# Editing a minibinder against an FMN reductase-like protein

The target was an NADPH-dependent FMN reductase-like domain-containing protein from Lactobacillaceae.

Target sequence: MRPKLIGIVGSNADFSFNRILLQYMKRHFAETVDIEIQEINGVPLFCENEMKTPPAIVNEMADKIEDADGVIIAAPEYDHAIPAALKSVIEWLSSARHPFNDQHVMIVGASYGIQGTVRSQMNLRQVLDPPGVNANVLPGNEFMLSNVKDKFNENGEITDEGTIKFLDSCMNNFLTYSKIGNDANAVLH

Starting binder sequence: RLLTEEEKEELFRRNYREALEYGNKDEGLQVSPDDDDDGYVSKAEFRRLFEIFLNSYEIEERLEQ

The predicted pose of the binder on its target:
């Protein structure tokens, strides 16, 4: 049975190459994994006064993340960091519910410039580290797709062979990483 | 649902105008009307990128059926 991954689109924008990247990954890896795309559109801004009664969309998202074998997060870089909308979602998911706790995460990113979301990815690793989130983020496999205008064909598929091979390597390492961790959690539980 | 060609063109025009007038937060996306403005995304390049968005939307709609 294929492992189930949740691919979180880390922007609430209507048009994002980070959505395109996750959609491509879903098609490209379809024989080996089942990736469900999770949008963050419609999630209200986190407010501490409301954390005891999270919106239905937050509880649904938490259920999916808890039930998944792993999570992929793809976020653009806004002002050297993840978008505010994604940070807000993570604040919801580190309050009443903690679905990232002991969950495995792979971070990917695509940017129009040369930086490939490097600062956003470092920021996100820091955001996922605190005890209220406590995610197991895949180390050492930094998929950072720069200059997106040159990387995708008309159907939203990556064409550069070296890029595809590296993405494949990252995914294979992530699937191993998450399987070992999930098997350990099942034994201890 | 699939978009008509008129809807696609209207979406392109709206998004291009907004990107040109208000800019973008996404790192490296700077739009200019000039085709030879180095370091910027031209109108033609923006249209090509936007077509990728629209094609990907249609692919996802068909897969959900």
């Amino acid at each position: 049975m294929r492992p189930k991954l949740i691919g979180i689109v880390g922007s609430n924008a209507d048009f994002s190459f980070n959505r395109i990247l996750l959609q491509y990954m879903k098609r490209h890896f379809a024989e080996t994994v089942d990736i469900e795309i999770q949008e963050i559109n419609g999630v209200p801004l986190f407010c501490e006064n409301e954390m005891k009664t999270p919106p239905a969309i937050v509880n649904e998202m938490a259920d999916k993340i808890e039930d998944a074998d792993g999570v992929i997060i793809a976020a653009p870089e806004y002002d050297h960091a993840i978008p505010a909308a994604l940070k807000s979602v993570i604040e919801w998911l580190s309050s009443a519910r903690h679905p990232f706790n002991d969950q495995h995460v792979m971070i990917v990113g695509a940017s129009y410039g040369i930086q490939g979301t490097v600062r956003s990815q470092m920021n996100l690793r820091q955001v996922l580290d605190p005890p209220g989130v406590n995610a197991n983020v895949l180390p050492g496999n930094e998929f950072m797709l720069s200059n997106v205008k040159d990387k995708f064909n008309e159907n939203g598929e990556i064409t550069d062979e070296g890029t595809i091979k590296f993405l494949d390597s990252c995914m294979n390492n992530f699937l191993t990483y998450s399987k070992i961790g999930n098997d350990a959690n099942a034994v201890l539980h | 649902r699939l978009l008509t060609e008129e809807e696609k063109e209207e979406l392109f025009r709206r998004n291009y105008r907004e990107a040109l007038e208000y800019g973008n937060k996404d790192e490296g996306l700077q739009v200019s009307p000039d085709d030879d403005d180095d370091g910027y995304v031209s109108k033609a390049e923006f249209r090509r990128l936007f077509e990728i968005f629209l094609n990907s939307y249609e692919i996802e709609e068909r897969l959900e059926q």

All structures and binding effects here came from model predictions, so experiments might tell a different story.

## Step 1: valine in place of Lys25

Valine in place of the binder's Lys25 was predicted to destabilize the complex severely. From its loop, the lysine had lain against the target's Tyr78 and formed a salt bridge with Asp79. The valine variant could not be placed on the target with confidence, so its contacts were unknown, but a short, uncharged side chain would be a poor substitute for that long, polar reach. Lys25 stayed.

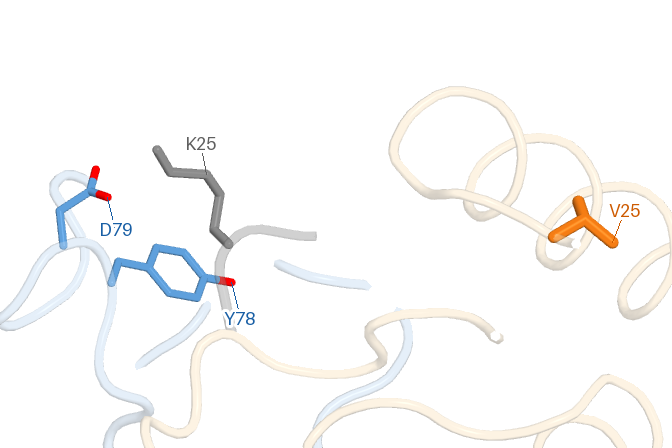
Valine in place of Lys25, overlaid on the earlier pose, with the old side chain in gray, the new one in orange and the target's Tyr78 and Asp79 in blue. Here and below, any dashes link polar atoms that lie close in one sampled model; the text follows the consensus of the predictions, so the two can differ.

## Step 2: methionine in place of Glu60

With methionine in place of Glu60, in the binder's second helix, predicted affinity increased. The glutamate had touched the target's Gln23 and paired with the charge of Arg27. Methionine gave up that salt bridge but packed against Gln23, Lys26 and Arg27, while the binder's Ser56 gained hydrogen bonds to Gln23 and Arg27.

Lysine and arginine have long hydrocarbon stems beneath their charged tips, and covering these may have been worth more than an exposed ion pair. Met60 entered the working design.

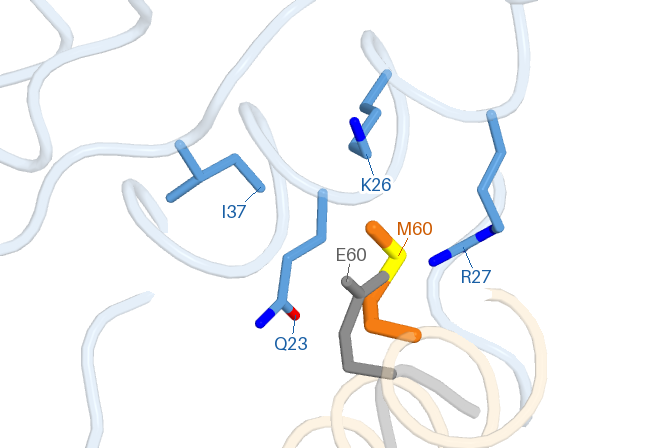
Methionine in place of Glu60, with the target's Gln23, Lys26, Arg27 and Ile37.

## Step 3: serine in place of Asp26

Serine in place of the binder's Asp26 was expected to reduce affinity. The aspartate, in the loop, had hydrogen-bonded to the backbone of the target's Tyr112, whereas serine only rested against Tyr78. The binder's Glu27 also lost its packing on the target's Gly113 and Gln115, and the binder's Phe53 came away from Ile20. Serine may have been too short to hold the loop in place, and Asp26 was retained.

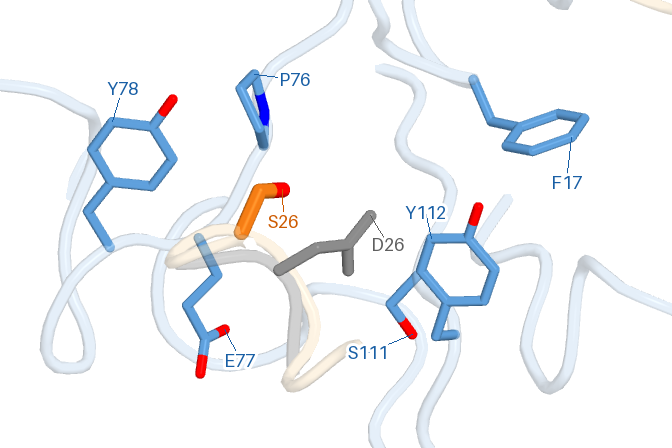
Serine in place of Asp26, with target residues including Pro76, Tyr78 and Tyr112.

## Step 4: leucine in place of Ile59

Predicted affinity hardly moved with leucine in place of the binder's Ile59. Both side chains packed from the second helix against the target's Arg27 and Asn155. They are equally large and similarly hydrophobic, and this spot seemed indifferent to where the branch fell. The working design kept isoleucine.

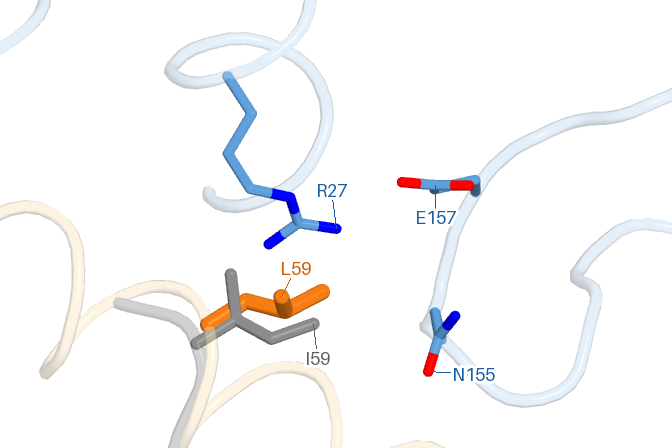
Leucine in place of Ile59, near the target's Arg27, Asn155 and Glu157.

## Step 5: methionine in place of Phe50

Putting methionine in place of Phe50, in the binder's second helix, was predicted to destabilize the complex. Like the phenylalanine, it touched the target's Phe15, but the binder shifted position. The binder's Arg48 picked up a hydrogen bond to the backbone of the target's Phe152, while the binder's Glu27 no longer packed against Gly113 and Gln115. A rigid aromatic ring probably seated the helix on Phe15 better than a flexible chain did, so Phe50 remained.

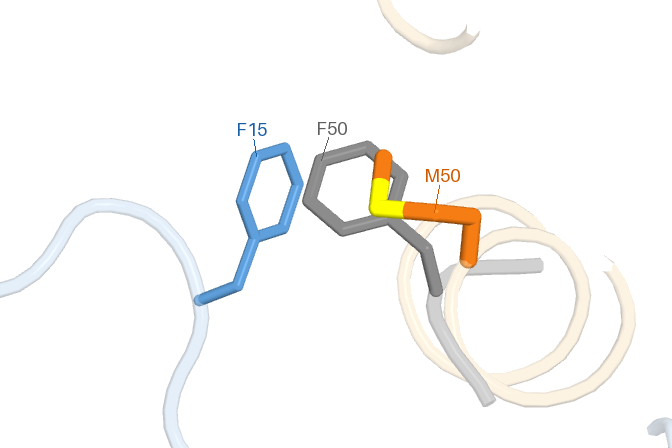
Methionine in place of Phe50, beside the target's Phe15.

## Step 6: asparagine in place of Glu27

Asparagine in place of the binder's Glu27 brought a large increase in predicted affinity. The glutamate had faced the target's Ser111, Gly113 and Gln115, making hydrogen bonds to each. Asparagine instead bonded to the backbone of Phe15 and Phe17 and packed on Phe17, while its own backbone paired with that of Tyr112. Next door, the binder's Asp26 gained hydrogen bonds to the target's Ser11 and Ser16 and a contact with Ala13.

An amide can both donate and accept hydrogen bonds, which suits exposed backbone. The shorter, neutral side chain seemed to let this stretch of the binder loop settle against the target's Ser11 to Phe17 segment. Asn27 joined Met60 in the working design.

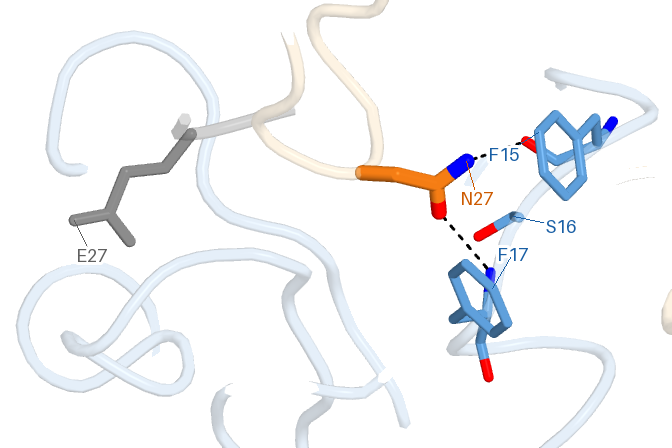
Asparagine in place of Glu27, with the old binder overlaid on the new pose beside the target's Phe15, Ser16 and Phe17.

## Step 7: serine in place of Asn27 and threonine in place of Leu49

Two binder edits together, serine in place of Asn27 and threonine in place of Leu49, were expected to reduce affinity sharply. Serine still touched the target's Phe17 but made none of the asparagine's backbone hydrogen bonds. In the second helix, threonine also kept Phe17 but lost the leucine's contacts with Tyr112 and Lys149.

The binder's Glu45 gained a salt bridge to the target's Lys149, while its Arg48 lost a bond to that lysine's backbone and its Phe46 left the target's Phe15. Either smaller side chain could have contributed to the decline, and neither was kept.

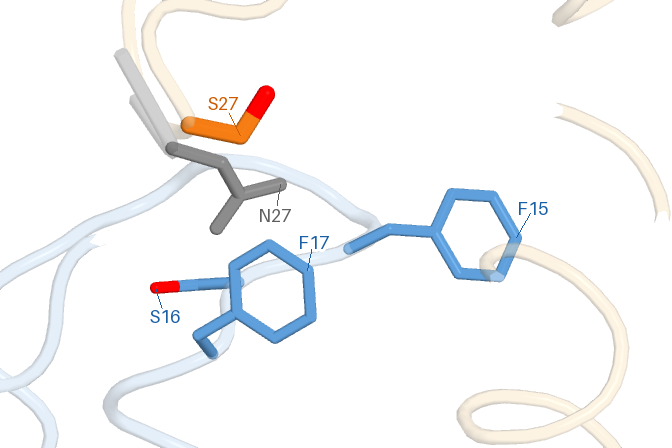
Serine in place of Asn27, with the target's Phe15, Ser16 and Phe17.

## Step 8: valine in place of Leu49

Predicted affinity decreased with valine in place of the binder's Leu49. Leucine had spanned the target's Phe17, Tyr112 and Lys149, but valine reached only Phe17, just as threonine had. The binder's Ser56 also lost its hydrogen bond to the target's Arg27. Since valine is still hydrophobic, the missing length was the likelier problem. Leu49 stayed.

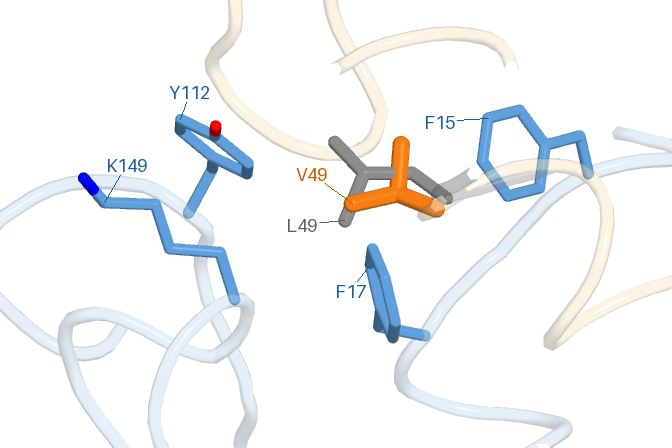
Valine in place of Leu49, among the target's Phe15, Phe17, Tyr112 and Lys149.

## Step 9: threonine in place of Phe46

Threonine in place of the binder's Phe46 was predicted to destabilize the complex greatly. The phenylalanine, a helical turn from Phe50, had also packed against the target's Phe15. Threonine made no lasting contact with the target, and the binder's Phe53 lost touch with Asp14. A small polar residue presumably left a gap in the aromatic cluster around Phe15, and the edit was dropped.

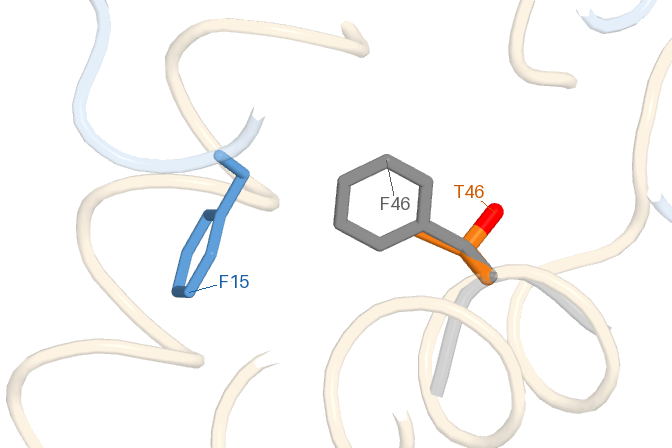
Threonine in place of Phe46, near the target's Phe15.

## Step 10: glutamate in place of Lys25

Glutamate in place of the binder's Lys25 was expected to reduce affinity. It preserved the packing on the target's Tyr78 and found a hydrogen bond to the backbone of Asp79, but the salt bridge gave way to two negative charges close together. Repulsion probably accounted for the loss, while glutamate's length and polarity may explain why it held a pose where valine had not. The working design kept lysine.

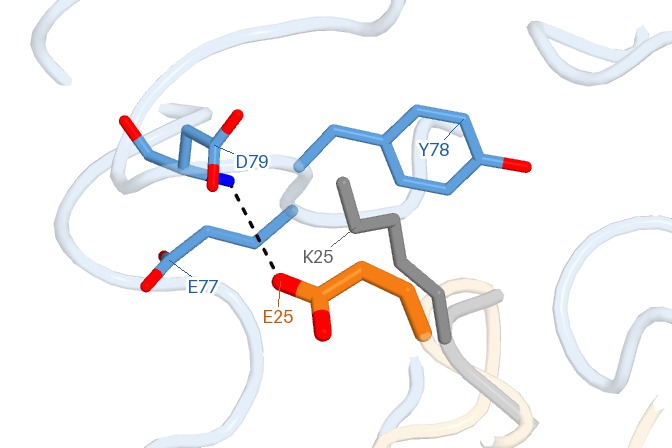
Glutamate in place of Lys25, with the target's Glu77, Tyr78 and Asp79.

## Step 11: valine in place of Phe53

Predicted affinity decreased steeply with valine in place of Phe53, in the binder's second helix. The ring had covered the target's Asp14 and Phe15, whereas valine had no consistent partner on the target. The binder's Ile52 also lost its contact with the target's Ile20. As at position 46, a short, branched side chain apparently could not bridge the distance, so Phe53 was retained.

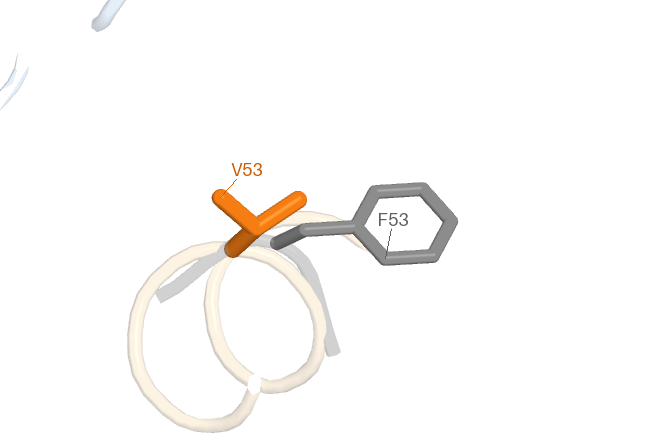
Valine in place of Phe53, with the old binder overlaid on the new pose and no target residue close enough to draw.

## Step 12: glutamate in place of Lys25 and valine in place of Glu45

Combining glutamate in place of the binder's Lys25 with valine in place of its Glu45 was predicted to destabilize the complex. Glu25 again packed on the target's Tyr78 and bonded to the backbone of Asp79, near that residue's like charge. In the second helix, Val45 packed against the target's Lys149, which Glu45 had only grazed.

Glu25 had already lowered predicted affinity alone, and the added packing did not make up for it. Valine's own effect remained uncertain, and both edits were set aside.

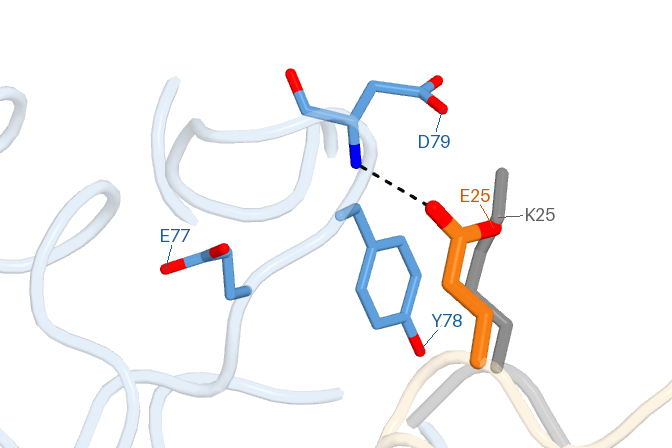
Glutamate in place of Lys25, from the paired edit, beside the target's Glu77, Tyr78 and Asp79.

## Step 13: lysine in place of Leu29

Lysine in place of the binder's Leu29 caused a large decrease in predicted affinity. The leucine had extended from the loop onto the target's Tyr112, and the lysine variant yielded no reliable binding pose. A charged group would be costly to shield from water against that ring, which may be why the hydrophobic residue did better. Leu29 stayed in the working design.

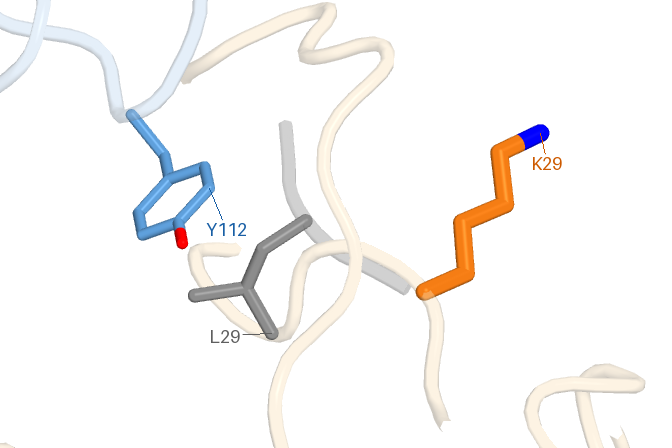
Lysine in place of Leu29, overlaid on the earlier pose next to the target's Tyr112.

## Step 14: alanine in place of Ser56

Alanine in place of the binder's Ser56 left predicted affinity essentially unchanged. Serine had hydrogen-bonded to the target's Gln23 and Arg27, while alanine merely brushed Ile20, Gln23 and Asn155. Those bonds may have offered little over bonding to water, or alanine's preference for helices may have offset their loss. Serine was kept.

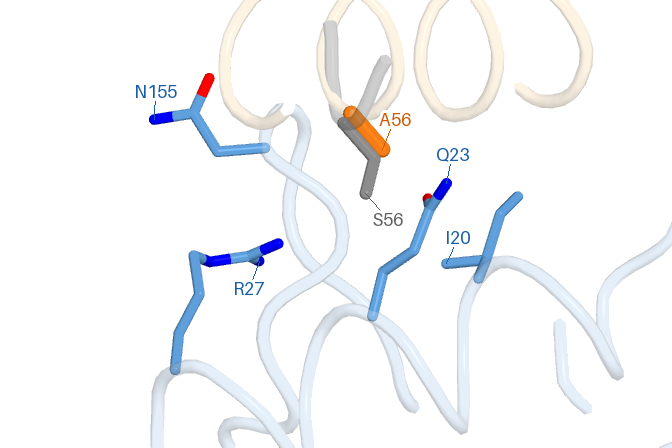
Alanine in place of Ser56, with the target's Ile20, Gln23, Arg27 and Asn155.

## Step 15: phenylalanine in place of Lys25 and leucine in place of Asp26

Phenylalanine in place of the binder's Lys25, together with leucine in place of its Asp26, was expected to reduce affinity drastically. No trustworthy pose emerged. In the working design, Lys25 paired with the target's Asp79, and Asp26 hydrogen-bonded to Ser11, Ser16 and Tyr78 while nestling against Ala13 and Pro76. Hydrophobic side chains could not supply those polar bonds, though the blame could not be divided between the edits. Both were discarded.

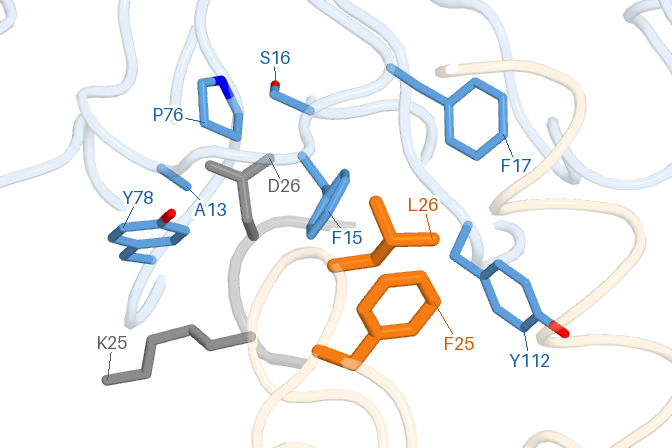
Phenylalanine in place of Lys25 and leucine in place of Asp26, with target residues including Ala13, Ser16, Pro76 and Tyr78.

## Step 16: methionine in place of Asp26 and glutamate in place of Phe50

The complex was predicted to be strongly destabilized by methionine in place of the binder's Asp26 plus glutamate in place of its Phe50. Here too, the binder's position was uncertain. Methionine removed the carboxylate that had bonded to the target's Ser11, Ser16 and Tyr78, and glutamate put a charge where a ring had met Phe15. Either mismatch might have been enough, and neither edit was carried forward.

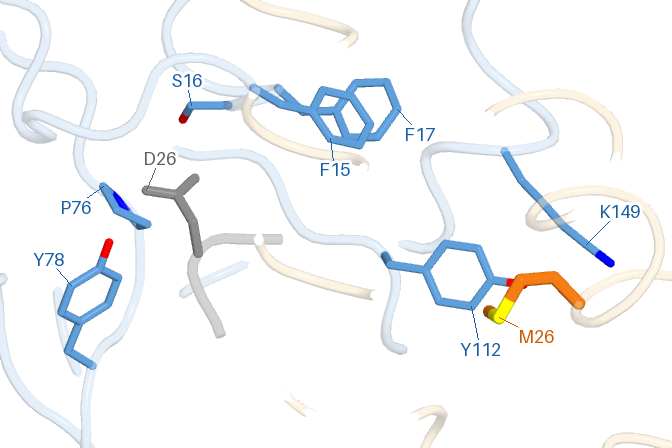
Methionine in place of Asp26, overlaid on the earlier pose among target residues including Ser16, Pro76 and Tyr78.

## Step 17: phenylalanine in place of Leu29 and glutamine in place of Glu51

Phenylalanine in place of the binder's Leu29, along with glutamine in place of its Glu51, was expected to enhance affinity. Phe29 packed on the target's Tyr112 as leucine had, and Gln51, in the second helix, only skimmed the target's Glu154 as glutamate had. The binder's Ser56 lost its bond to the target's Arg27.

These contacts did not explain the gain. A broader ring against Tyr112 or less negative charge near Glu154 might have helped, but neither edit was tested alone. Both entered the working design.

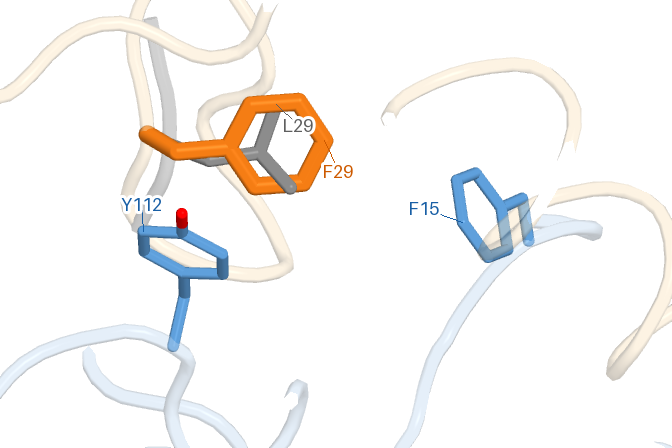
Phenylalanine in place of Leu29, with the target's Phe15 and Tyr112.

## The final design

The best design overall carried Asn27, Phe29, Gln51 and Met60. Its predicted affinity was far higher than that of the starting binder, and its interface was modelled with confidence.

Final binder sequence: RLLTEEEKEELFRRNYREALEYGNKDNGFQVSPDDDDDGYVSKAEFRRLFQIFLNSYEIMERLEQ

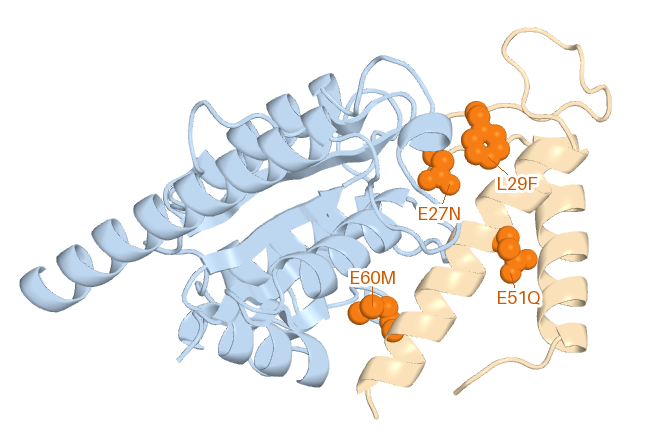
The whole final complex, with the target in pale blue, the binder in pale orange and the side chains that differ from the start as orange spheres.

## What this target wants from a binder

In the binder's loop, the predictions favored a specific run of polar residues: lysine at 25 for the target's Tyr78 and Asp79, aspartate at 26 for Ser11, Ser16 and Tyr78, and asparagine at 27 for the backbone of Phe15 and Phe17. Binder position 29 did well with a large hydrophobic side chain against the target's Tyr112.

Along the binder's second helix, they favored phenylalanines at 46, 50 and 53 around the target's Phe15, leucine at 49 to span Phe17, Tyr112 and Lys149, and methionine at 60 across Gln23, Lys26 and Arg27. The binder's Ile52 also packed broadly, on the target's Phe17, Ile20 and Phe152 to Glu154, but was never varied. Binder positions 56 and 59 tolerated conservative edits.

The predictions argued against short side chains at binder positions 46, 49 and 53, a flexible substitute for the ring at 50, lysine at 29, and a negative charge at 25 facing the target's Asp79. Every variant that put a hydrophobic residue at binder position 25 or 26 also lost its confident pose, so the predictions favored keeping that part of the loop polar.